User: The target is a DUF3168 domain-containing protein from unclassified Gemmatimonadota.

Target sequence: MFTVWSRKDVSHFSGVLPTAVDSVWRIVPIAFQSLHFPGAPSVYPDERVYLTPYLKIEQRLYEGEPNSLYLNCGFTSVGEPAADVYRVTFAMIARLLPHSAGGTEVDIVVDGTAQNMVERQAPVRCTGTGKLETAVFQILQDSLRVHH

Starting minibinder: QIDPKAVFDAIRKLVDEISEEELLEAFKEILEENEDVSEETIELIQMSLISFNFLKYFKERKQ

Folding the sequences together gives this model.
Amino acid sequence: MFTVWSRKDVSHFSGVLPTAVDSVWRIVPIAFQSLHFPGAPSVYPDERVYLTPYLKIEQRLYEGEPNSLYLNCGFTSVGEPAADVYRVTFAMIARLLPHSAGGTEVDIVVDGTAQNMVERQAPVRCTGTGKLETAVFQILQDSLRVHH
Amino acid sequence: QIDPKAVFDAIRKLVDEISEEELLEAFKEILEENEDVSEETIELIQMSLISFNFLKYFKERKQ
């Protein structure tokens, strides 16, 4: 069954900000901190990419919310979202490209894996639901509005 | 203690040489042939798969 992971294009977010790339670049780590991602992201300046640390979810990404709200990892054999049952590791990238009129195109991608820790099977792939990706973009947008 | 940048950079060298299916099969064999796979090995496998998928995504978006 491939219904959940066949939605890879939903995990990809691309938005445009009217602000110059260098200005957006400086605030991307702040957006990650606002989402409580630990540590500093890895930096790939030639690609204009930030890579978050790999986050291992012990139980819940955010208290009071199911992991499946943020990550599509498919379903267990009994129909539960695997993100809520398996051990999930994920990361996020943000890639910046110049856009017309001095703006910035922001690509945000979430990817991960879920591992059944009871039965030692190959991990299944996880994609973002769009909620984390949209949250990052909204924080960037809000932060830049304050600086304007 | 696994350095995310080191994993990403190592996978960068492999992404043009193997398919995702080949990588998954290799990790599947490691998991099936070893009774006591360490937590660090599982983390490395997970990070490697995530890195591979990000790098494929970059290639698909490169014009």

All structures and binding effects here are computed, not measured.

The first trial makes F8Y, L49A and I50K. Is this variant predicted to hold onto the target as well as before?

Model: No, it is predicted to hold on far less well. In the starting binder, Phe8 on helix 1 lies against target Tyr44 and Leu51. On helix 3, Leu49 meets target Thr113 and Pro123, and Ile50 nestles among target Tyr54, Thr89, Phe90, Asp111 and Gly112. The variant cannot be placed reliably, so its contacts are unknown. Burying a charged lysine or shrinking the leucine could be costly, but no mutation is isolated. The start remains the running best.

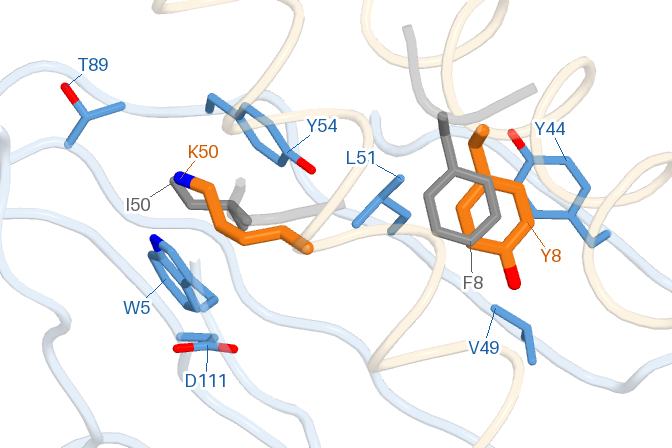
I50K and F8Y, with old side chains gray, new ones orange, and target residues including Tyr44, Leu51, Tyr54 and Asp111 blue. These views use one predicted model apiece and draw its polar contacts as dashes; some don't hold up in repeat predictions, and the text doesn't count them.

User: Explain whether L31Y with M47Q gains or loses affinity compared with the running best.

Model: Neither; predicted affinity is conserved. Binder Leu31 on helix 2 only grazes target Gln121, Ala122 and Pro123. Tyrosine rests against that loop and hydrogen-bonds to target Gln115 and the Arg120 backbone, while binder Lys28 loses contact with target Ala122. On helix 3, binder Gln47 touches target Tyr54 as methionine does. The added bonds bring no clear benefit, and neither mutation is kept.

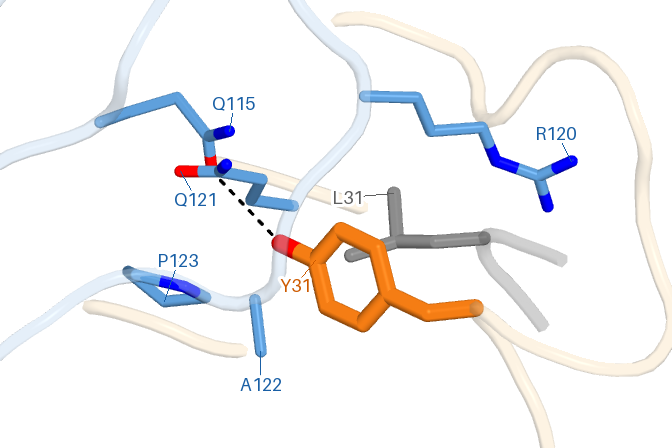
L31Y beside target Gln115, Arg120, Gln121, Ala122 and Pro123.

User: Is binding preserved, improved or reduced following I50V and F54L?

Model: Preserved, according to the prediction. Both helix 3 side chains shrink but stay hydrophobic. Binder Val50 gives up target Thr89 and Phe90 and picks up Ala91. Binder Leu54 loses target Leu51 and Met92 but still covers Ala91, Ile93, Val109 and Asp111. Enough of the target's strand surface probably stays covered. The running best is unchanged.

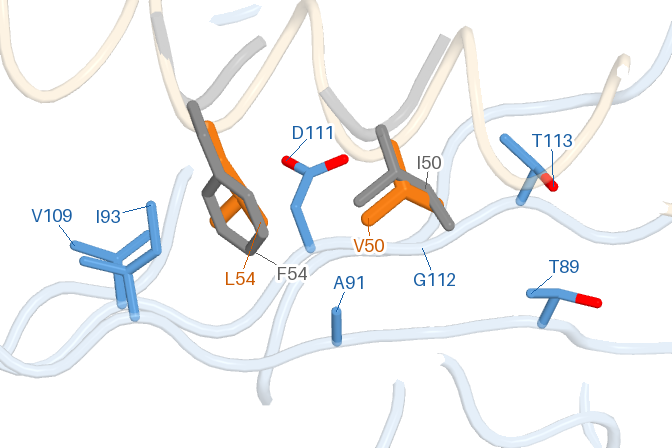
F54L and I50V with target residues including Thr89, Ala91, Ile93, Val109 and Asp111.

User: Does D36N make this a better or a worse binder?

Model: Neither; its modelled binding stays comparable. Binder Asp36 sits in a loop with no lasting target contact, and the uncharged asparagine merely brushes target Arg120. The mutation is not adopted in this trial.

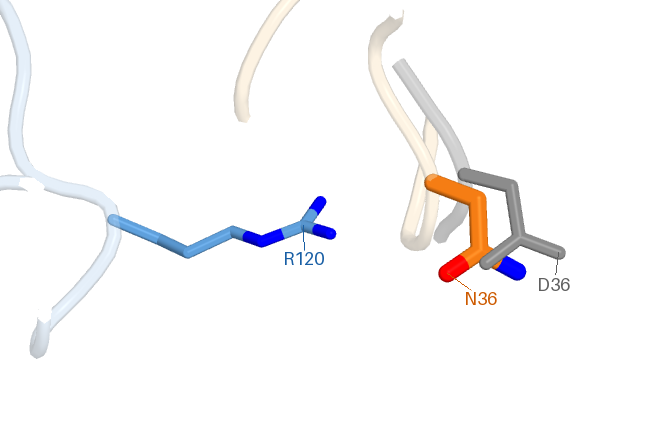
D36N with target Arg120.

User: Say whether K5H with N53S hurts or helps binding.

Model: Neither, as predicted here. On helix 1, binder Lys5 skims target Ser42 and Tyr44, whereas histidine sits against both and hydrogen-bonds to Ser42. On helix 3, binder Ser53 keeps the asparagine's hydrogen bond to target Asp111 but loses its packing against Asp111 and Arg125. Gain and loss may cancel, and the pair is set aside.

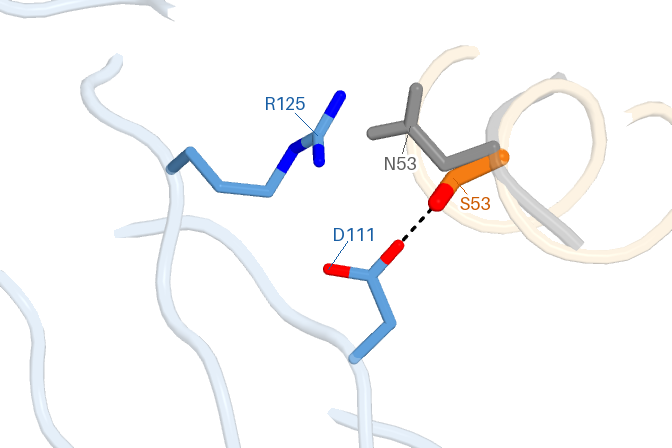
N53S with target Asp111 and Arg125.

User: With P4Y, D9V and Q46S, does the binder still hold on as well as before?

Model: Yes, it is expected to hold on about as well. On helix 1, binder Tyr4 keeps the proline's contact with target Tyr54 and adds Pro53, while binder Val9 cannot make the aspartate's hydrogen bond to target Tyr44. On helix 3, binder Gln46 hydrogen-bonds to target Thr89 and Thr113; the shorter serine bonds only to Thr113, though it still touches Thr89. None is carried forward.

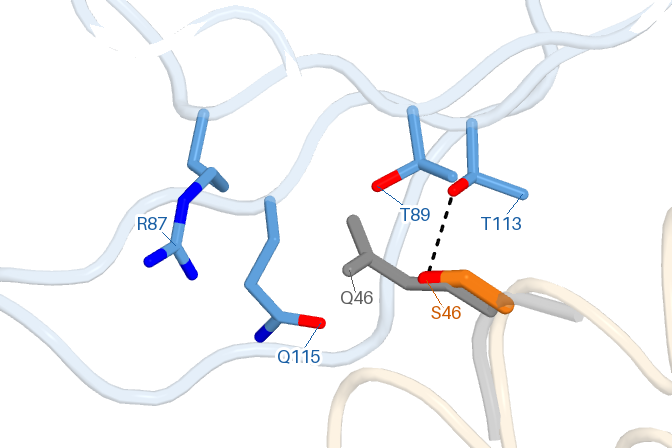
Q46S with target Arg87, Thr89, Thr113 and Gln115.

User: Explain whether M47Q alone gains or loses affinity.

Model: Neither; computed affinity is conserved. Binder Met47 and the similarly sized glutamine both lean on target Tyr54, suggesting that this contact tolerates a polar tip. The start is still the running best.

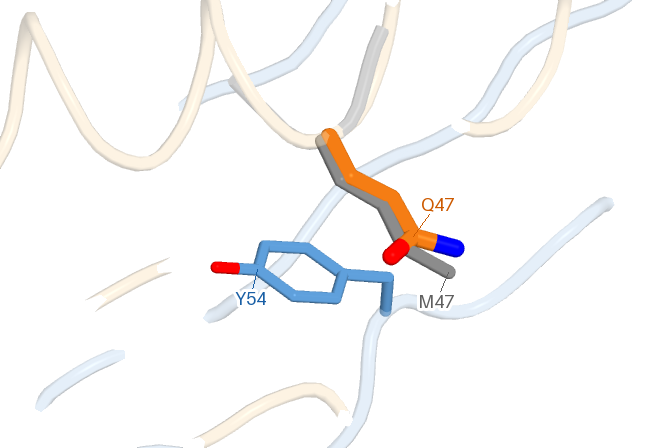
M47Q beside target Tyr54.

User: Is binding preserved, improved or reduced following P4G and D36N?

Model: Improved, in the prediction. Binder Gly4 retains little of the proline's contact with target Tyr54, and binder Asn36 has no steady partner. Elsewhere, binder Lys5, Phe8 and Leu49 gain contacts with target Ser42, Ile93 and Trp5, respectively, while binder Phe58 leaves target Val49. Since D36N alone changes little, glycine may let helix 1 settle differently, although the effect could need both mutations. This variant becomes the running best.

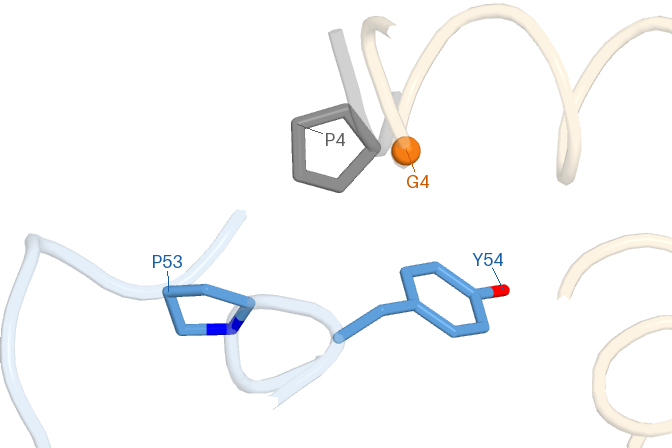
P4G with target Pro53 and Tyr54.

User: Assess whether F58M turns this into a better or a worse binder.

Model: A better binder, by prediction. Binder Phe58 on helix 3 lies against target Ile93 and Arg95, while methionine reaches target Glu47, Val49 and Ile93. A flexible hydrophobic chain may fit this patch better than a rigid ring. Distant contacts shift too: the backbones of binder Asn34 and Glu35 hydrogen-bond to target Arg120, and binder Glu39 picks up a salt bridge to target Lys56. F58M joins the running best.

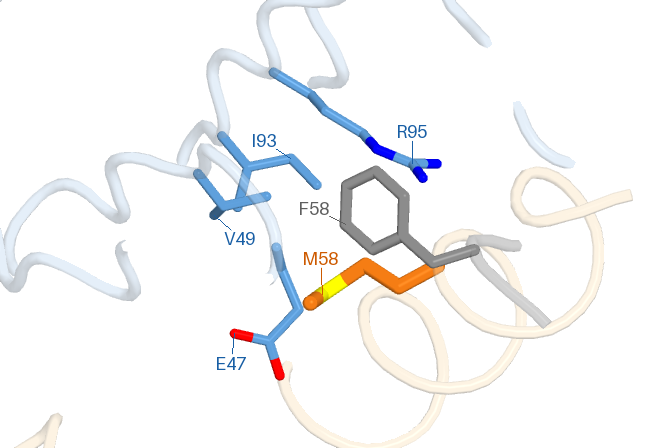
F58M among target Glu47, Val49, Ile93 and Arg95.

User: Say whether I42L hurts or helps.

Model: Neither; predicted binding is about the same. Binder Ile42 on helix 3 rests on target Met117, while its isomer leucine only skirts target Arg87, Gln115 and Met117. That packing seems to matter little, and the running best stands.

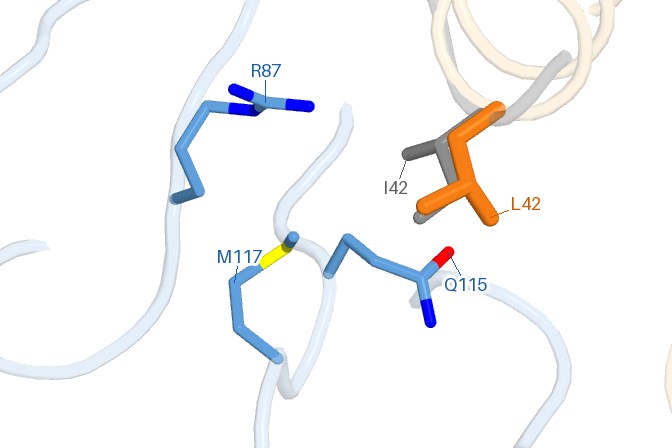
I42L with target Arg87, Gln115 and Met117.

User: Does a variant with E21S and F54R still hold onto the target as well?

Model: Yes, about as well in the model. Binder position 21 on helix 2 has no steady target contact either way. Binder Arg54 loses the phenylalanine's packing with target Ala91, Met92, Val109 and Asp111, but lies along Leu51, Tyr54 and Ile93 and hydrogen-bonds to the target backbone at Thr52 and Met92. Its long stem may partly replace the ring while its charged tip finds polar partners. Meanwhile, binder Asp9 and Arg12 lose their links to target Tyr44 and Glu47. Neither mutation is kept.

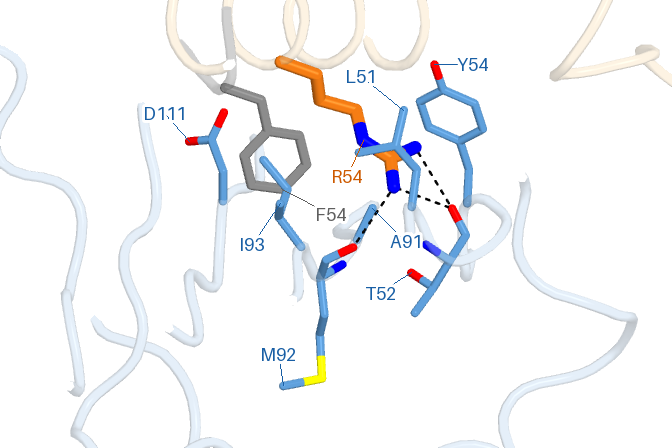
F54R with target residues including Leu51, Thr52, Tyr54, Met92 and Ile93.

User: Explain whether K62D gains or loses affinity against the running best.

Model: Neither; expected affinity is conserved. Binder Lys62, in the terminal loop, hardly meets target Arg95, whereas aspartate forms a salt bridge with it. A charge pair on a presumably mobile tail may be worth little, and binder Asn34 also loses its backbone bond to target Arg120. The binder keeps Lys62.

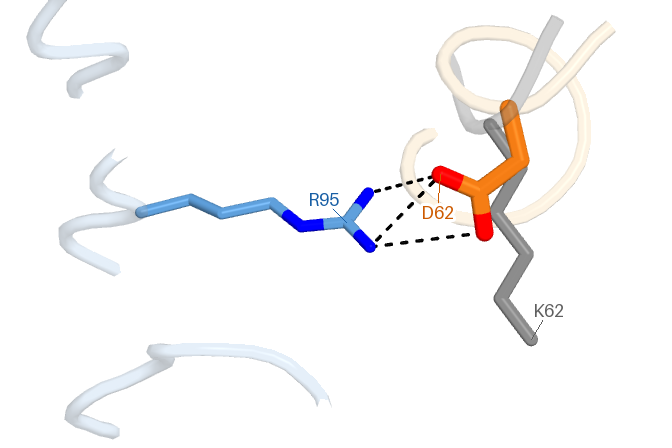
K62D with target Arg95.

User: Is binding preserved, improved or reduced following I42L, Q46D and M47Q?

Model: Predicted binding is improved. Binder Asp46 hydrogen-bonds to target Thr89 and Thr113 as glutamine does, and trades bonds to the target backbone for a salt bridge with Arg87 and a hydrogen bond to Gln115. Binder residue 42 moves from target Met117 to Arg120, binder Gln47 stays on target Tyr54, and binder Ile50 gains target Thr113. I42L and M47Q each change little alone, so the new charge pair is a plausible cause, but Q46D is not tested by itself. All three enter the running best.

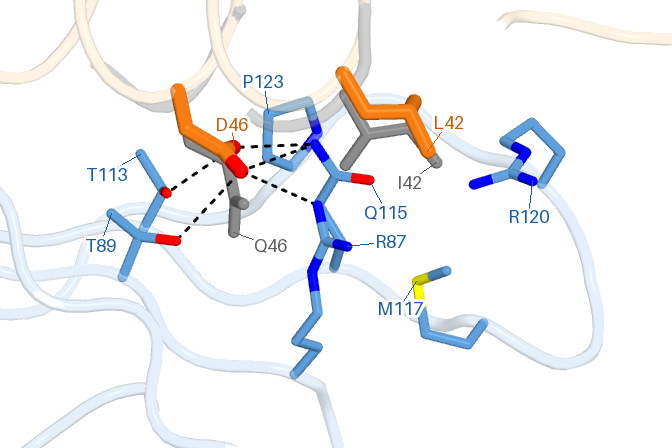
Q46D and I42L with target residues including Arg87, Thr89, Thr113, Gln115 and Arg120.

User: Do D9E, L49E and K62R make a better or a worse binder?

Model: A far worse binder, the prediction says. In the running best, Asp9 hydrogen-bonds to target Tyr44, Leu49 sits against target Thr113 and Pro123, and Lys62 grazes target Arg95. No dependable arrangement emerges for the variant. D9E and K62R preserve charge, so an acid replacing the packed leucine is the likeliest problem, though that is an inference. All three are dropped.

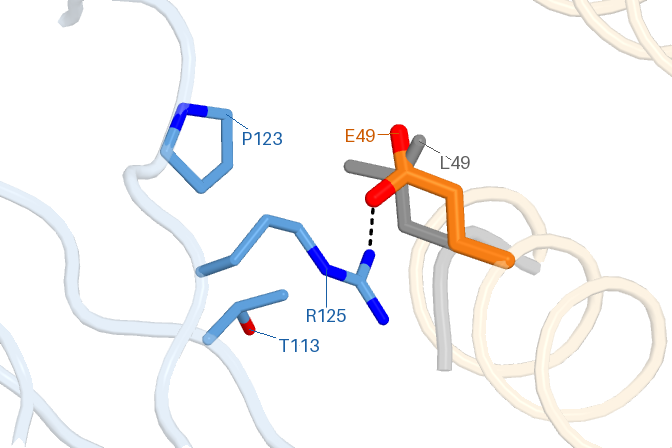
L49E with target Thr113, Pro123 and Arg125.

User: Say whether E39W hurts or helps binding.

Model: It hurts predicted binding. Binder Glu39 on helix 3 forms salt bridges with target Lys56 and Arg87. Tryptophan forfeits both and lies against target Gln115, Met117 and Arg120 instead. The new packing apparently cannot repay the lost charge pairing, so the binder keeps Glu39.

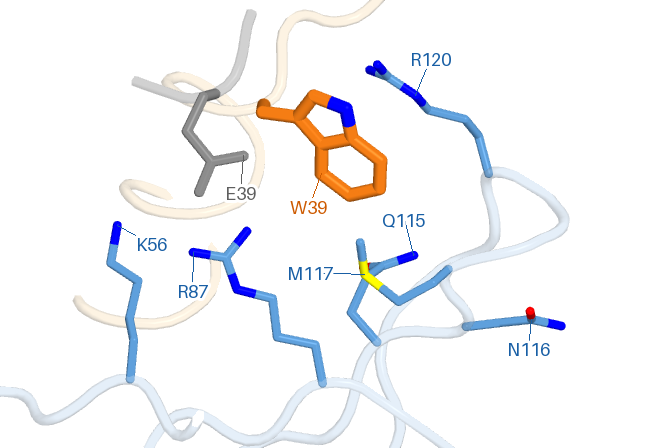
E39W with target residues including Lys56, Arg87, Gln115, Met117 and Arg120.

User: With K28E and I50V, does the binder still hold on as well as before?

Model: No, it is predicted to hold on less well. On helix 2, binder Glu28 settles against target Ala122, which lysine only brushes. Binder Val50 keeps target Tyr54, Asp111 and Gly112 but loses the isoleucine's contacts with Thr89, Phe90 and Thr113. That loss may matter, yet I50V is tolerated alongside F54L in the starting design, so the charge reversal or the changed surroundings could contribute. Neither mutation is kept.

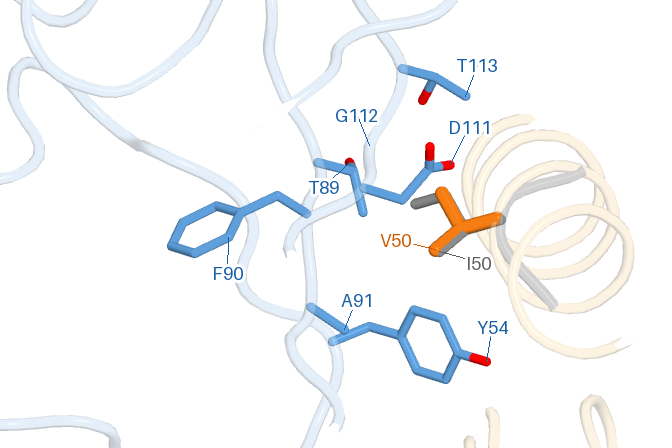
I50V with target residues including Tyr54, Thr89, Phe90, Asp111 and Thr113.

User: Which design is best overall?

Model: The one carrying P4G, D36N, I42L, Q46D, M47Q and F58M. It is predicted to bind far better than the start, with a confidently modelled interface.

Final sequence: QIDGKAVFDAIRKLVDEISEEELLEAFKEILEENENVSEETLELIDQSLISFNFLKYMKERKQ

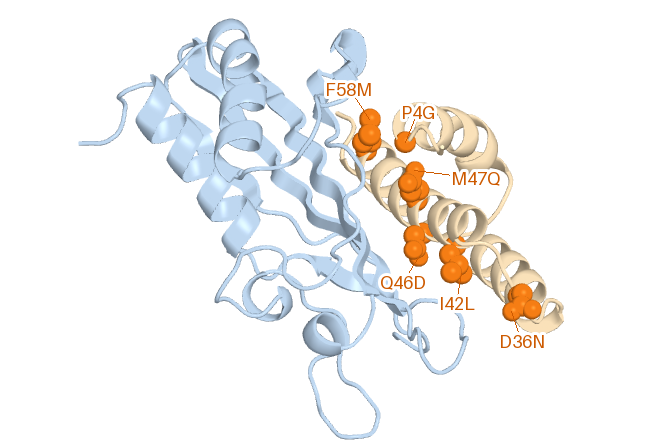
The whole final complex, with the target pale blue, the binder pale orange and side chains that differ from the start as orange spheres.

User: What does this target want from a binder?

Model: The predictions favor a helix laid across the target's strands, with a hydrophobic center at binder Leu49, Ile50 and Phe54, and methionine over phenylalanine at 58, beside target Val49 and Ile93. Binder position 54 also accepts leucine or arginine in the combinations tried.

They favor acids facing target Lys56 and Arg87: binder Glu39, Glu43 and Asp46, with the most direct evidence for Glu39. Binder Phe8, Arg12, Ser51, Asn53, Tyr57 and Arg61 extend the modelled interface, though their individual worth is untested. Glycine at binder position 4 is favored together with asparagine at 36, while extra polar contacts at 5, 31 and 62 bring no clear gain.

The predictions argue against trading the salt bridges of binder Glu39 for aromatic bulk, and against combining K28E with I50V. They also suggest keeping charge out of binder positions 49 and 50, since both of the largest predicted losses include such a mutation, albeit alongside others.